# Mutational analysis of a nanobody against a carboxymuconolactone decarboxylase family protein

The starting design is a 112-residue nanobody that rests its CDR2 and CDR3 loops and adjoining framework against a largely helical surface of its target, a carboxymuconolactone decarboxylase family protein from Actinomycetota. All structures and binding outcomes here are computer predictions, not measurements.

Target sequence: MARIELIDRKDGLAPGQARLFDWIVGSRGELVRPFQVLLHAPEQAEHIARLGHVVRFESGLDGADRELAILATGRAHGCDYVWDTHVDLARREGTSPEAIDHLDGEVGDLAPREAAILDMVGELCSVSSVSASTFARVESHLGTEGVVELSILVGYYTLLGYAMASFDACRTPSEE

Starting nanobody: EVQLVESGGGLVQAGGSLRLSCVASGIDISRQAFAWYRQPPGNERDWVATIASKYTMYADSVKGRFTVSRDNAKNTLYLQMNSLEPEDTATYYCWDIDTEIWGQGTLVTVSS

Here is the predicted structure of the unmutated complex.
Amino acid sequence: MARIELIDRKDGLAPGQARLFDWIVGSRGELVRPFQVLLHAPEQAEHIARLGHVVRFESGLDGADRELAILATGRAHGCDYVWDTHVDLARREGTSPEAIDHLDGEVGDLAPREAAILDMVGELCSVSSVSASTFARVESHLGTEGVVELSILVGYYTLLGYAMASFDACRTPSEE
Amino acid sequence: EVQLVESGGGLVQAGGSLRLSCVASGIDISRQAFAWYRQPPGNERDWVATIASKYTMYADSVKGRFTVSRDNAKNTLYLQMNSLEPEDTATYYCWDIDTEIWGQGTLVTVSS
Repeated sequence: MARIELIDRKDGLAPGQARLFDWIVGSRGELVRPFQVLLHAPEQAEHIARLGHVVRFESGLDGADRELAILATGRAHGCDYVWDTHVDLARREGTSPEAIDHLDGEVGDLAPREAAILDMVGELCSVSSVSASTFARVESHLGTEGVVELSILVGYYTLLGYAMASFDACRTPSEE
Repeated sequence: EVQLVESGGGLVQAGGSLRLSCVASGIDISRQAFAWYRQPPGNERDWVATIASKYTMYADSVKGRFTVSRDNAKNTLYLQMNSLEPEDTATYYCWDIDTEIWGQGTLVTVSS
């Protein structure tokens, strides 16, 4: 059970919060769980929501790479919500079954591109640093702009993960 | 100045179809995400569909019946509504995600 009331309705929200609620639904199709927490701080939530729109929908990263990195970041932080809400999207965007299996603890062959991305996400999330060899491999596949966008994506999903974890909101409700 | 003007609403029998238009001025619709919302009588505004450069999304209540599209040459968004039901009765608005500008709305009434 979350340590905060999850905001899932517009009823009783101030006009600015209600506007932001509608904005997030227009962007995401629903008021996704991180924003059910973050709307308690509406000014900061607005900036985070706008960044997330760019990260998810206006990035130059291929959909398969983007979703792989999201799943990897979610796993690195133990956030079941991120995994459960993105795993089917990752499949639809073309993230390989082998890469998904790898993140799920099974043995799976990774393409060099996938291995490079996963190494970068792992290094960022564990030691907050990217080795020169991992950087070179990722840049060779994604280009400089892609490395910047991947870095931002990892930071964004880490931010969302921390917000949810602080309030015990990372678990997907099984039959809640 | 950005303006969005909806049209195409009217009275239609259940099971019927309507196509709504949203003509944009002062903004290039090819570069941004836009959404359709609806406000049933006496209720709050509900999200219907979103269209962007690489994706479309639909509310569960309209999925399979409604289609959102755009004509970049006419700077116009469309909402094709098929298999209409009385529950679809509402004022329909188009909305620009960047400017947060709303149109003035167009009324759709679905009679049984």

Numbering runs sequentially along each chain, without an antibody scheme. In CDR3, Trp95 and Ile97 lie against target Trp23, while Glu100 forms salt bridges with target Arg19 and Arg50. In CDR2, Tyr55 meets target Phe57, and Met57 covers target Arg28 and Gly29. Binder Tyr37 and Thr50 hydrogen-bond to the target's backbone, and binder Trp47 rests on target Val25 and Gly29.

Each mutant is compared with its parent, the best design so far.

## 1. Glu100Asp

Glu100Asp weakens predicted binding, so the starting design remains the parent. Aspartate keeps the charge but is one methylene shorter, which may compromise glutamate's contacts with target Arg19, Trp23 and Arg50. The mutant cannot be placed reliably on the target, leaving that explanation tentative.

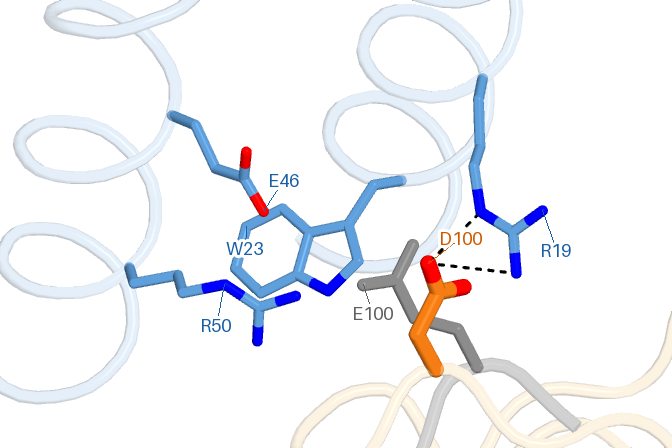
Glu100Asp near target Arg19, Trp23, Glu46 and Arg50, with the old side chain gray, the new one orange and target residues blue. Throughout, dashed lines are the polar contacts of just the one model drawn; a bond that most other predictions lack is treated as absent in the text.

## 2. Ala52His

With Ala52His, predicted binding is stronger. Alanine at this CDR2 position makes no consistent contact, whereas histidine hydrogen-bonds to the backbone of target Ser27 and lies against target Ser27 and Phe57. A polar aromatic ring plausibly suits a spot where backbone adjoins a phenyl ring. Although binder Arg45 loses its backbone hydrogen bond to target Lys10, this mutant becomes the parent.

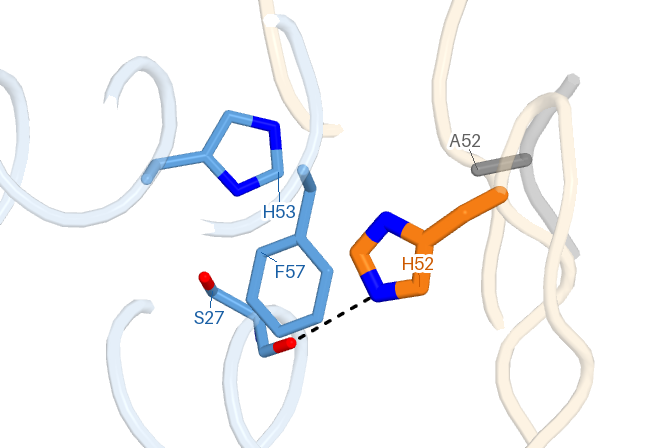
Ala52His beside target Ser27, His53 and Phe57.

## 3. Glu100Asp

Glu100Asp, now in the presence of His52, again gives weaker predicted binding and is set aside. The salt bridges to target Arg19 and Arg50 survive, but the shorter side chain leaves target Trp23, and binder Ile97 loses target His53. This lost packing may outweigh the contacts gained by framework residues Tyr37 and Arg45.

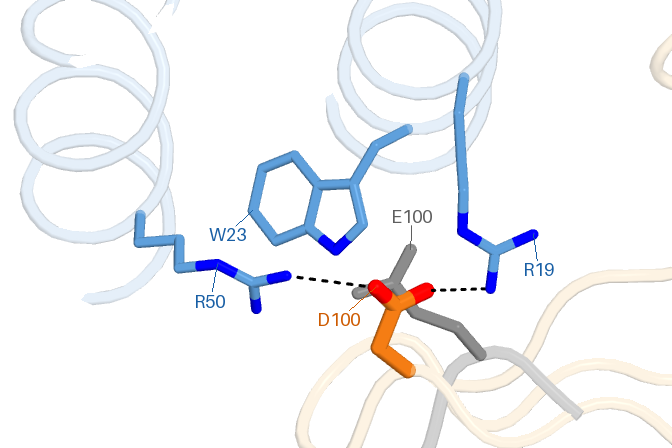
Glu100Asp with target Arg19, Trp23 and Arg50.

## 4. Ala33Ser and Ile97Leu

Together, Ala33Ser and Ile97Leu leave predicted binding about the same. In CDR1, serine turns a glancing contact with target His53 into a hydrogen bond. Leu97 keeps the backbone hydrogen bond to target Trp23 and the contact with target Ser27, but gives up isoleucine's packing against target Trp23 and His53. Gain and loss may cancel, and the parent stands.

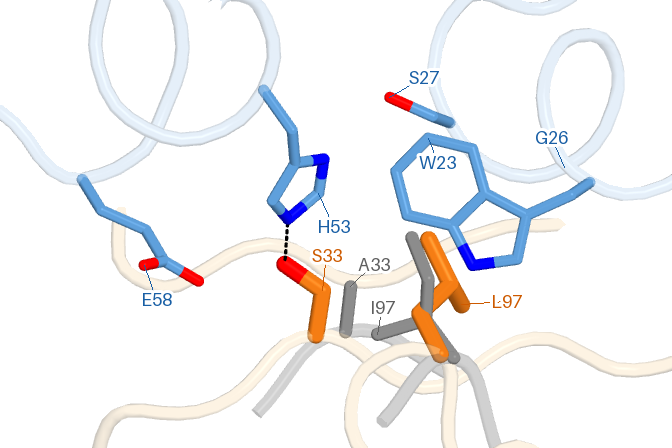
Ala33Ser and Ile97Leu among target Trp23, Gly26, Ser27, His53 and Glu58.

## 5. Ile97Leu and Glu100Asp

Pairing Ile97Leu with Glu100Asp strengthens predicted binding, and both are carried forward. Leu97 retains isoleucine's contacts and adds packing against target Gly26 and a backbone hydrogen bond to target Arg50. Asp100 leaves target Trp23 but keeps the salt bridges and adds a backbone hydrogen bond to target Arg19.

Glu100Asp alone is unfavorable on this same parent, so leucine makes the difference when aspartate is present. Since mutant 4 shows no net gain, these CDR3 residues probably depend on each other to seat the loop.

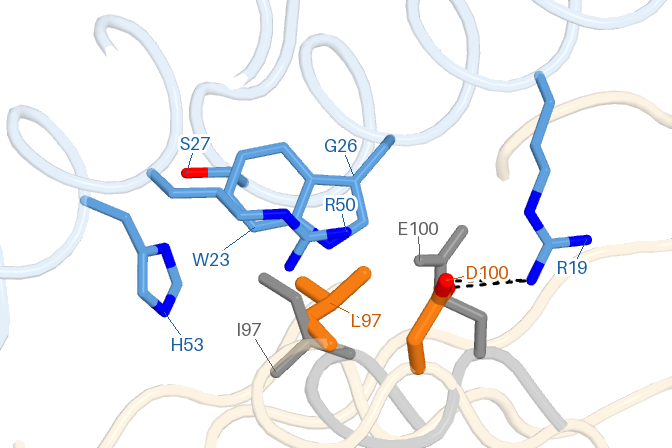
Ile97Leu and Glu100Asp facing target Arg19, Trp23, Gly26, Ser27, Arg50 and His53.

## 6. Leu97Val and Asp98Glu

The mutant carrying Leu97Val and Asp98Glu has weaker predicted binding and is dropped. The smaller valine no longer reaches target Gly26 or Ser27. Glu98 trades aspartate's hydrogen bond to target His53 for a backbone hydrogen bond to target Arg50. Both mutations preserve chemical character, which suggests that size and shape matter here, though either could be responsible.

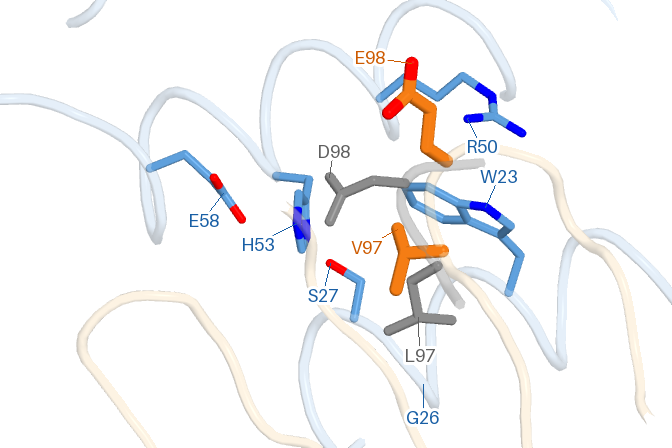
Leu97Val and Asp98Glu with target Trp23, Gly26, Ser27, Arg50, His53 and Glu58.

## 7. Met57Ser and Leu97Gln

Met57Ser with Leu97Gln makes predicted binding much weaker, and neither is kept. In the parent, Met57 lies along target Arg28, and Leu97 fits among target Trp23, Gly26, Ser27 and His53. Polar replacements probably sacrifice nonpolar packing in both loops, but no dependable bound structure emerges to show the new contacts.

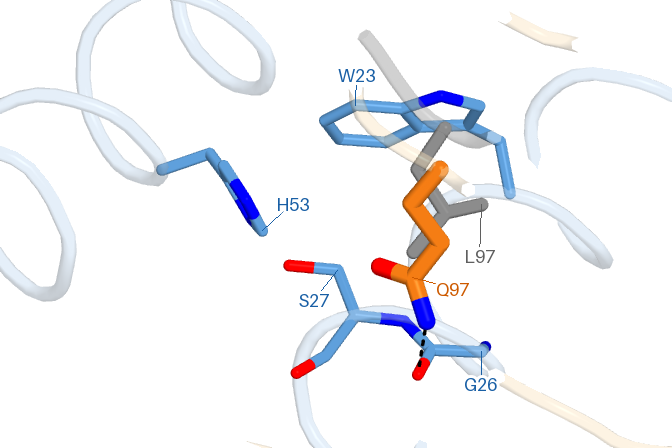
Leu97Gln near target Trp23, Gly26, Ser27 and His53.

## 8. Asp98Gln and Asp100Asn

After Asp98Gln and Asp100Asn, predicted binding is far weaker, so the parent is retained. The neutral amides only brush the target. Position 98 loses its hydrogen bond to target His53, and position 100 its salt bridges to target Arg19 and Arg50. Removing negative charge beside these arginines is a likely cause, although the two mutations are not tested separately.

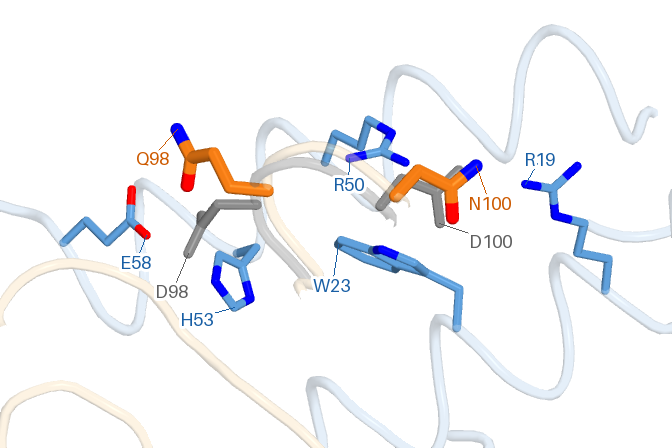
Asp98Gln and Asp100Asn beside target Arg19, Trp23, Arg50, His53 and Glu58.

## 9. His52Ala and Asp98Leu

His52Ala and Asp98Leu together weaken predicted binding greatly and are discarded. Alanine gives up histidine's contacts with target Ser27 and Phe57, and leucine's side chain cannot hydrogen-bond to target His53. Binder Tyr55 also loses the hydrogen bonds it makes in the parent to target Arg66 and Glu93. Mutant 2 suggests that removing histidine accounts for at least part of the decline.

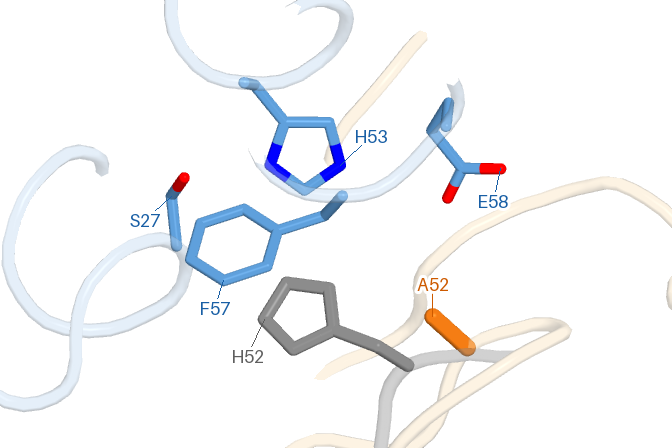
His52Ala with target Ser27, His53, Phe57 and Glu58.

## 10. His52Val and Trp95Ile

For His52Val combined with Trp95Ile, predicted binding is much weaker, and the parent stays. Valine lacks the polar ring that engages target Ser27 and Phe57, while isoleucine offers less surface than the tryptophan resting on target Asp22 and Trp23. Either loss could matter, but the mutant's position on the target is too uncertain to tell.

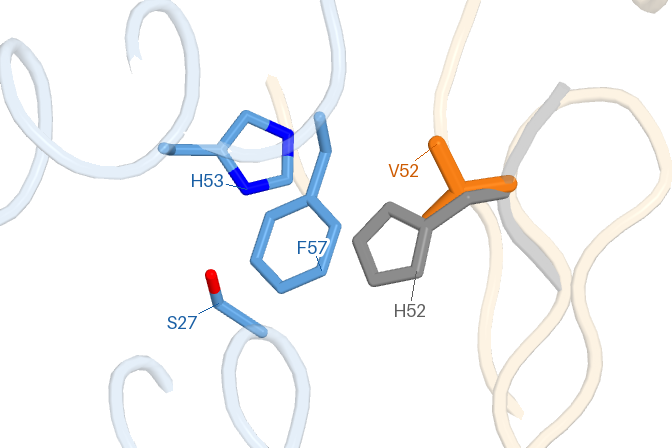
His52Val, overlaid on the parent's pose, near target Ser27, His53 and Phe57.

## 11. Ala33Ser

Ala33Ser alone leaves predicted binding essentially unchanged and is not adopted. The new hydroxyl hydrogen-bonds to target His53, which alanine only grazes, and binder Met57 gains contact with target Phe57. However, binder Asp98 loses its own hydrogen bond to that histidine, so one partner may simply replace another.

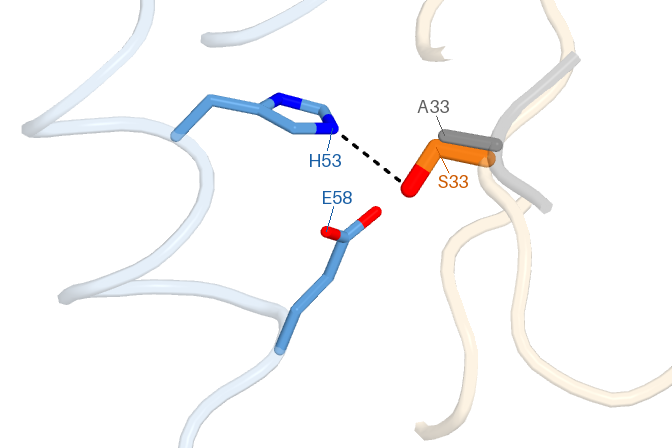
Ala33Ser next to target His53 and Glu58.

## 12. Leu97Gln and Asp98Tyr

Leu97Gln plus Asp98Tyr yields weaker predicted binding, leaving the parent in place. Gln97 still touches target Trp23 and hydrogen-bonds to target His53, but loses target Gly26 and Ser27. Tyr98 makes a backbone hydrogen bond to target Arg50 in place of aspartate's bond to target His53. The new polar contacts apparently do not repay what leucine and aspartate provide.

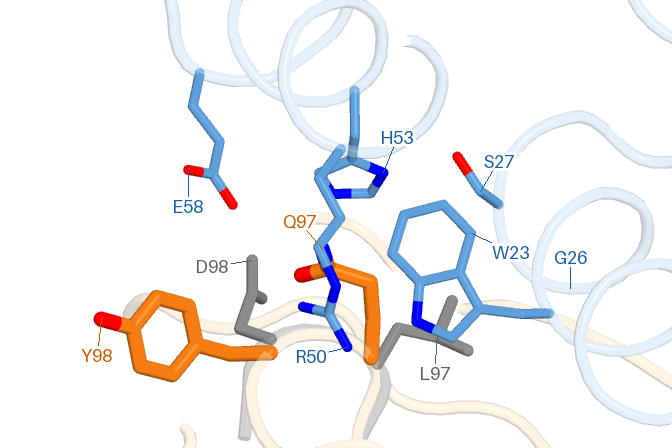
Leu97Gln and Asp98Tyr among target Trp23, Gly26, Ser27, Arg50, His53 and Glu58.

## 13. Ala33Ser and Phe34Leu

When Ala33Ser is joined by Phe34Leu, predicted binding is stronger, and this mutant becomes the parent. Ser33 again hydrogen-bonds to target His53, and this time binder Asp98 keeps its bond as well. Comparison with mutant 11 points to Phe34Leu as the difference, at least alongside serine. Neither phenylalanine nor leucine at this CDR1 position contacts the target consistently, so the effect is presumably indirect, perhaps through repacking beneath the loops.

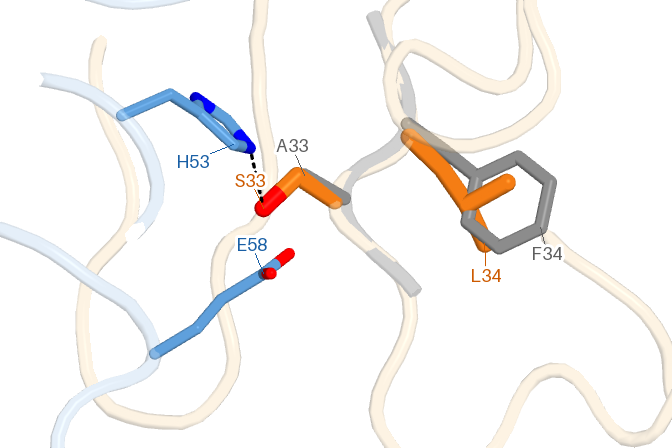
Ala33Ser and Phe34Leu with target His53 and Glu58.

## 14. Leu97Val and Asp98Glu

On the new parent, Leu97Val and Asp98Glu make predicted binding much weaker and are not retained. Valine again loses target Gly26 and Ser27, and now also the backbone hydrogen bond to target Arg50. Glu98 hydrogen-bonds to target His53 and, through backbone, to target Arg50, but presses against target Glu58. Aspartate already sits near that like charge, so the longer acid may add repulsion to the lost packing.

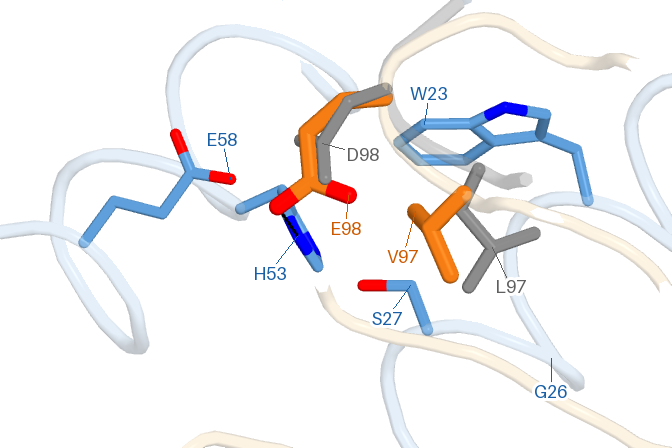
Leu97Val and Asp98Glu facing target Trp23, Gly26, Ser27, His53 and Glu58.

## 15. His52Lys and Tyr55Phe

With His52Lys and Tyr55Phe, predicted binding is far weaker, and the parent is kept. Lysine preserves the hydrogen bond to the backbone of target Ser27 but no longer packs against that residue. Both new side chains still meet target Phe57. Lacking a hydroxyl, Phe55 loses the hydrogen bonds to target Arg66 and Glu93. Those bonds also vanish in mutant 9, which suggests they matter, but both mutants remove His52 too.

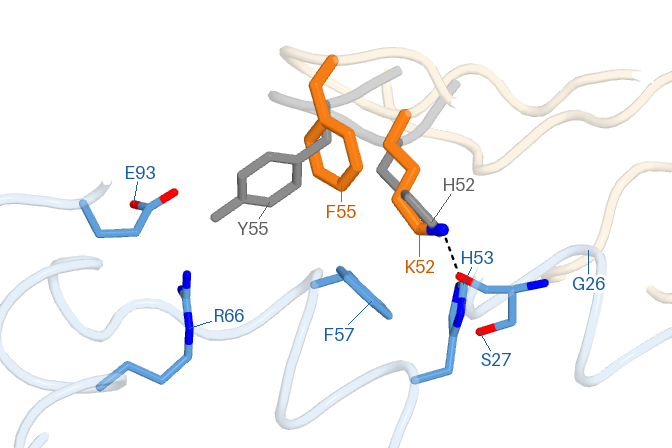
His52Lys and Tyr55Phe near target Gly26, Ser27, His53, Phe57, Arg66 and Glu93.

## The final design and what the target favors

The best design overall is mutant 13, which carries Ala33Ser, Phe34Leu, Ala52His, Ile97Leu and Glu100Asp. Its predicted binding is much stronger than that of the starting design, and its interface is modelled with confidence.

Final nanobody: EVQLVESGGGLVQAGGSLRLSCVASGIDISRQSLAWYRQPPGNERDWVATIHSKYTMYADSVKGRFTVSRDNAKNTLYLQMNSLEPEDTATYYCWDLDTDIWGQGTLVTVSS

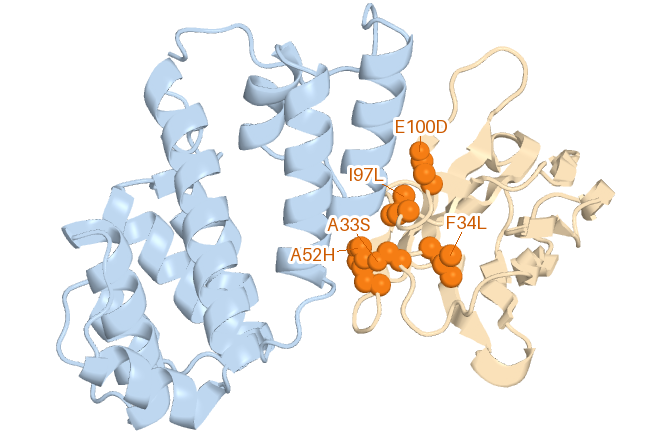
The final complex, with the target pale blue, the binder pale orange and side chains that differ from the start as orange spheres.

The predictions favor a binder that packs closely along target residues 19 to 29 and anchors itself with polar contacts nearby. In CDR3, this means leucine at 97 reaching target Gly26 and Ser27, paired with aspartate at 100 for target Arg19 and Arg50. In CDR2, it means histidine at 52 against target Ser27 and Phe57. In CDR1, serine at 33 is favored when leucine occupies 34.

Support for a short acid at 98, a broad aromatic at 95, methionine at 57 and a hydroxyl-bearing ring at 55 is less direct, because each is changed only in double mutants. Binder Tyr37, Trp47 and Thr50 contact the target in both the starting and final designs but remain untested.

The predictions disfavor the combinations that shrink position 97 or make it polar, neutralize the CDR3 acids, lengthen position 98 near target Glu58, or remove the ring at 52. They also disfavor shortening the acid at 100 while position 97 is still isoleucine.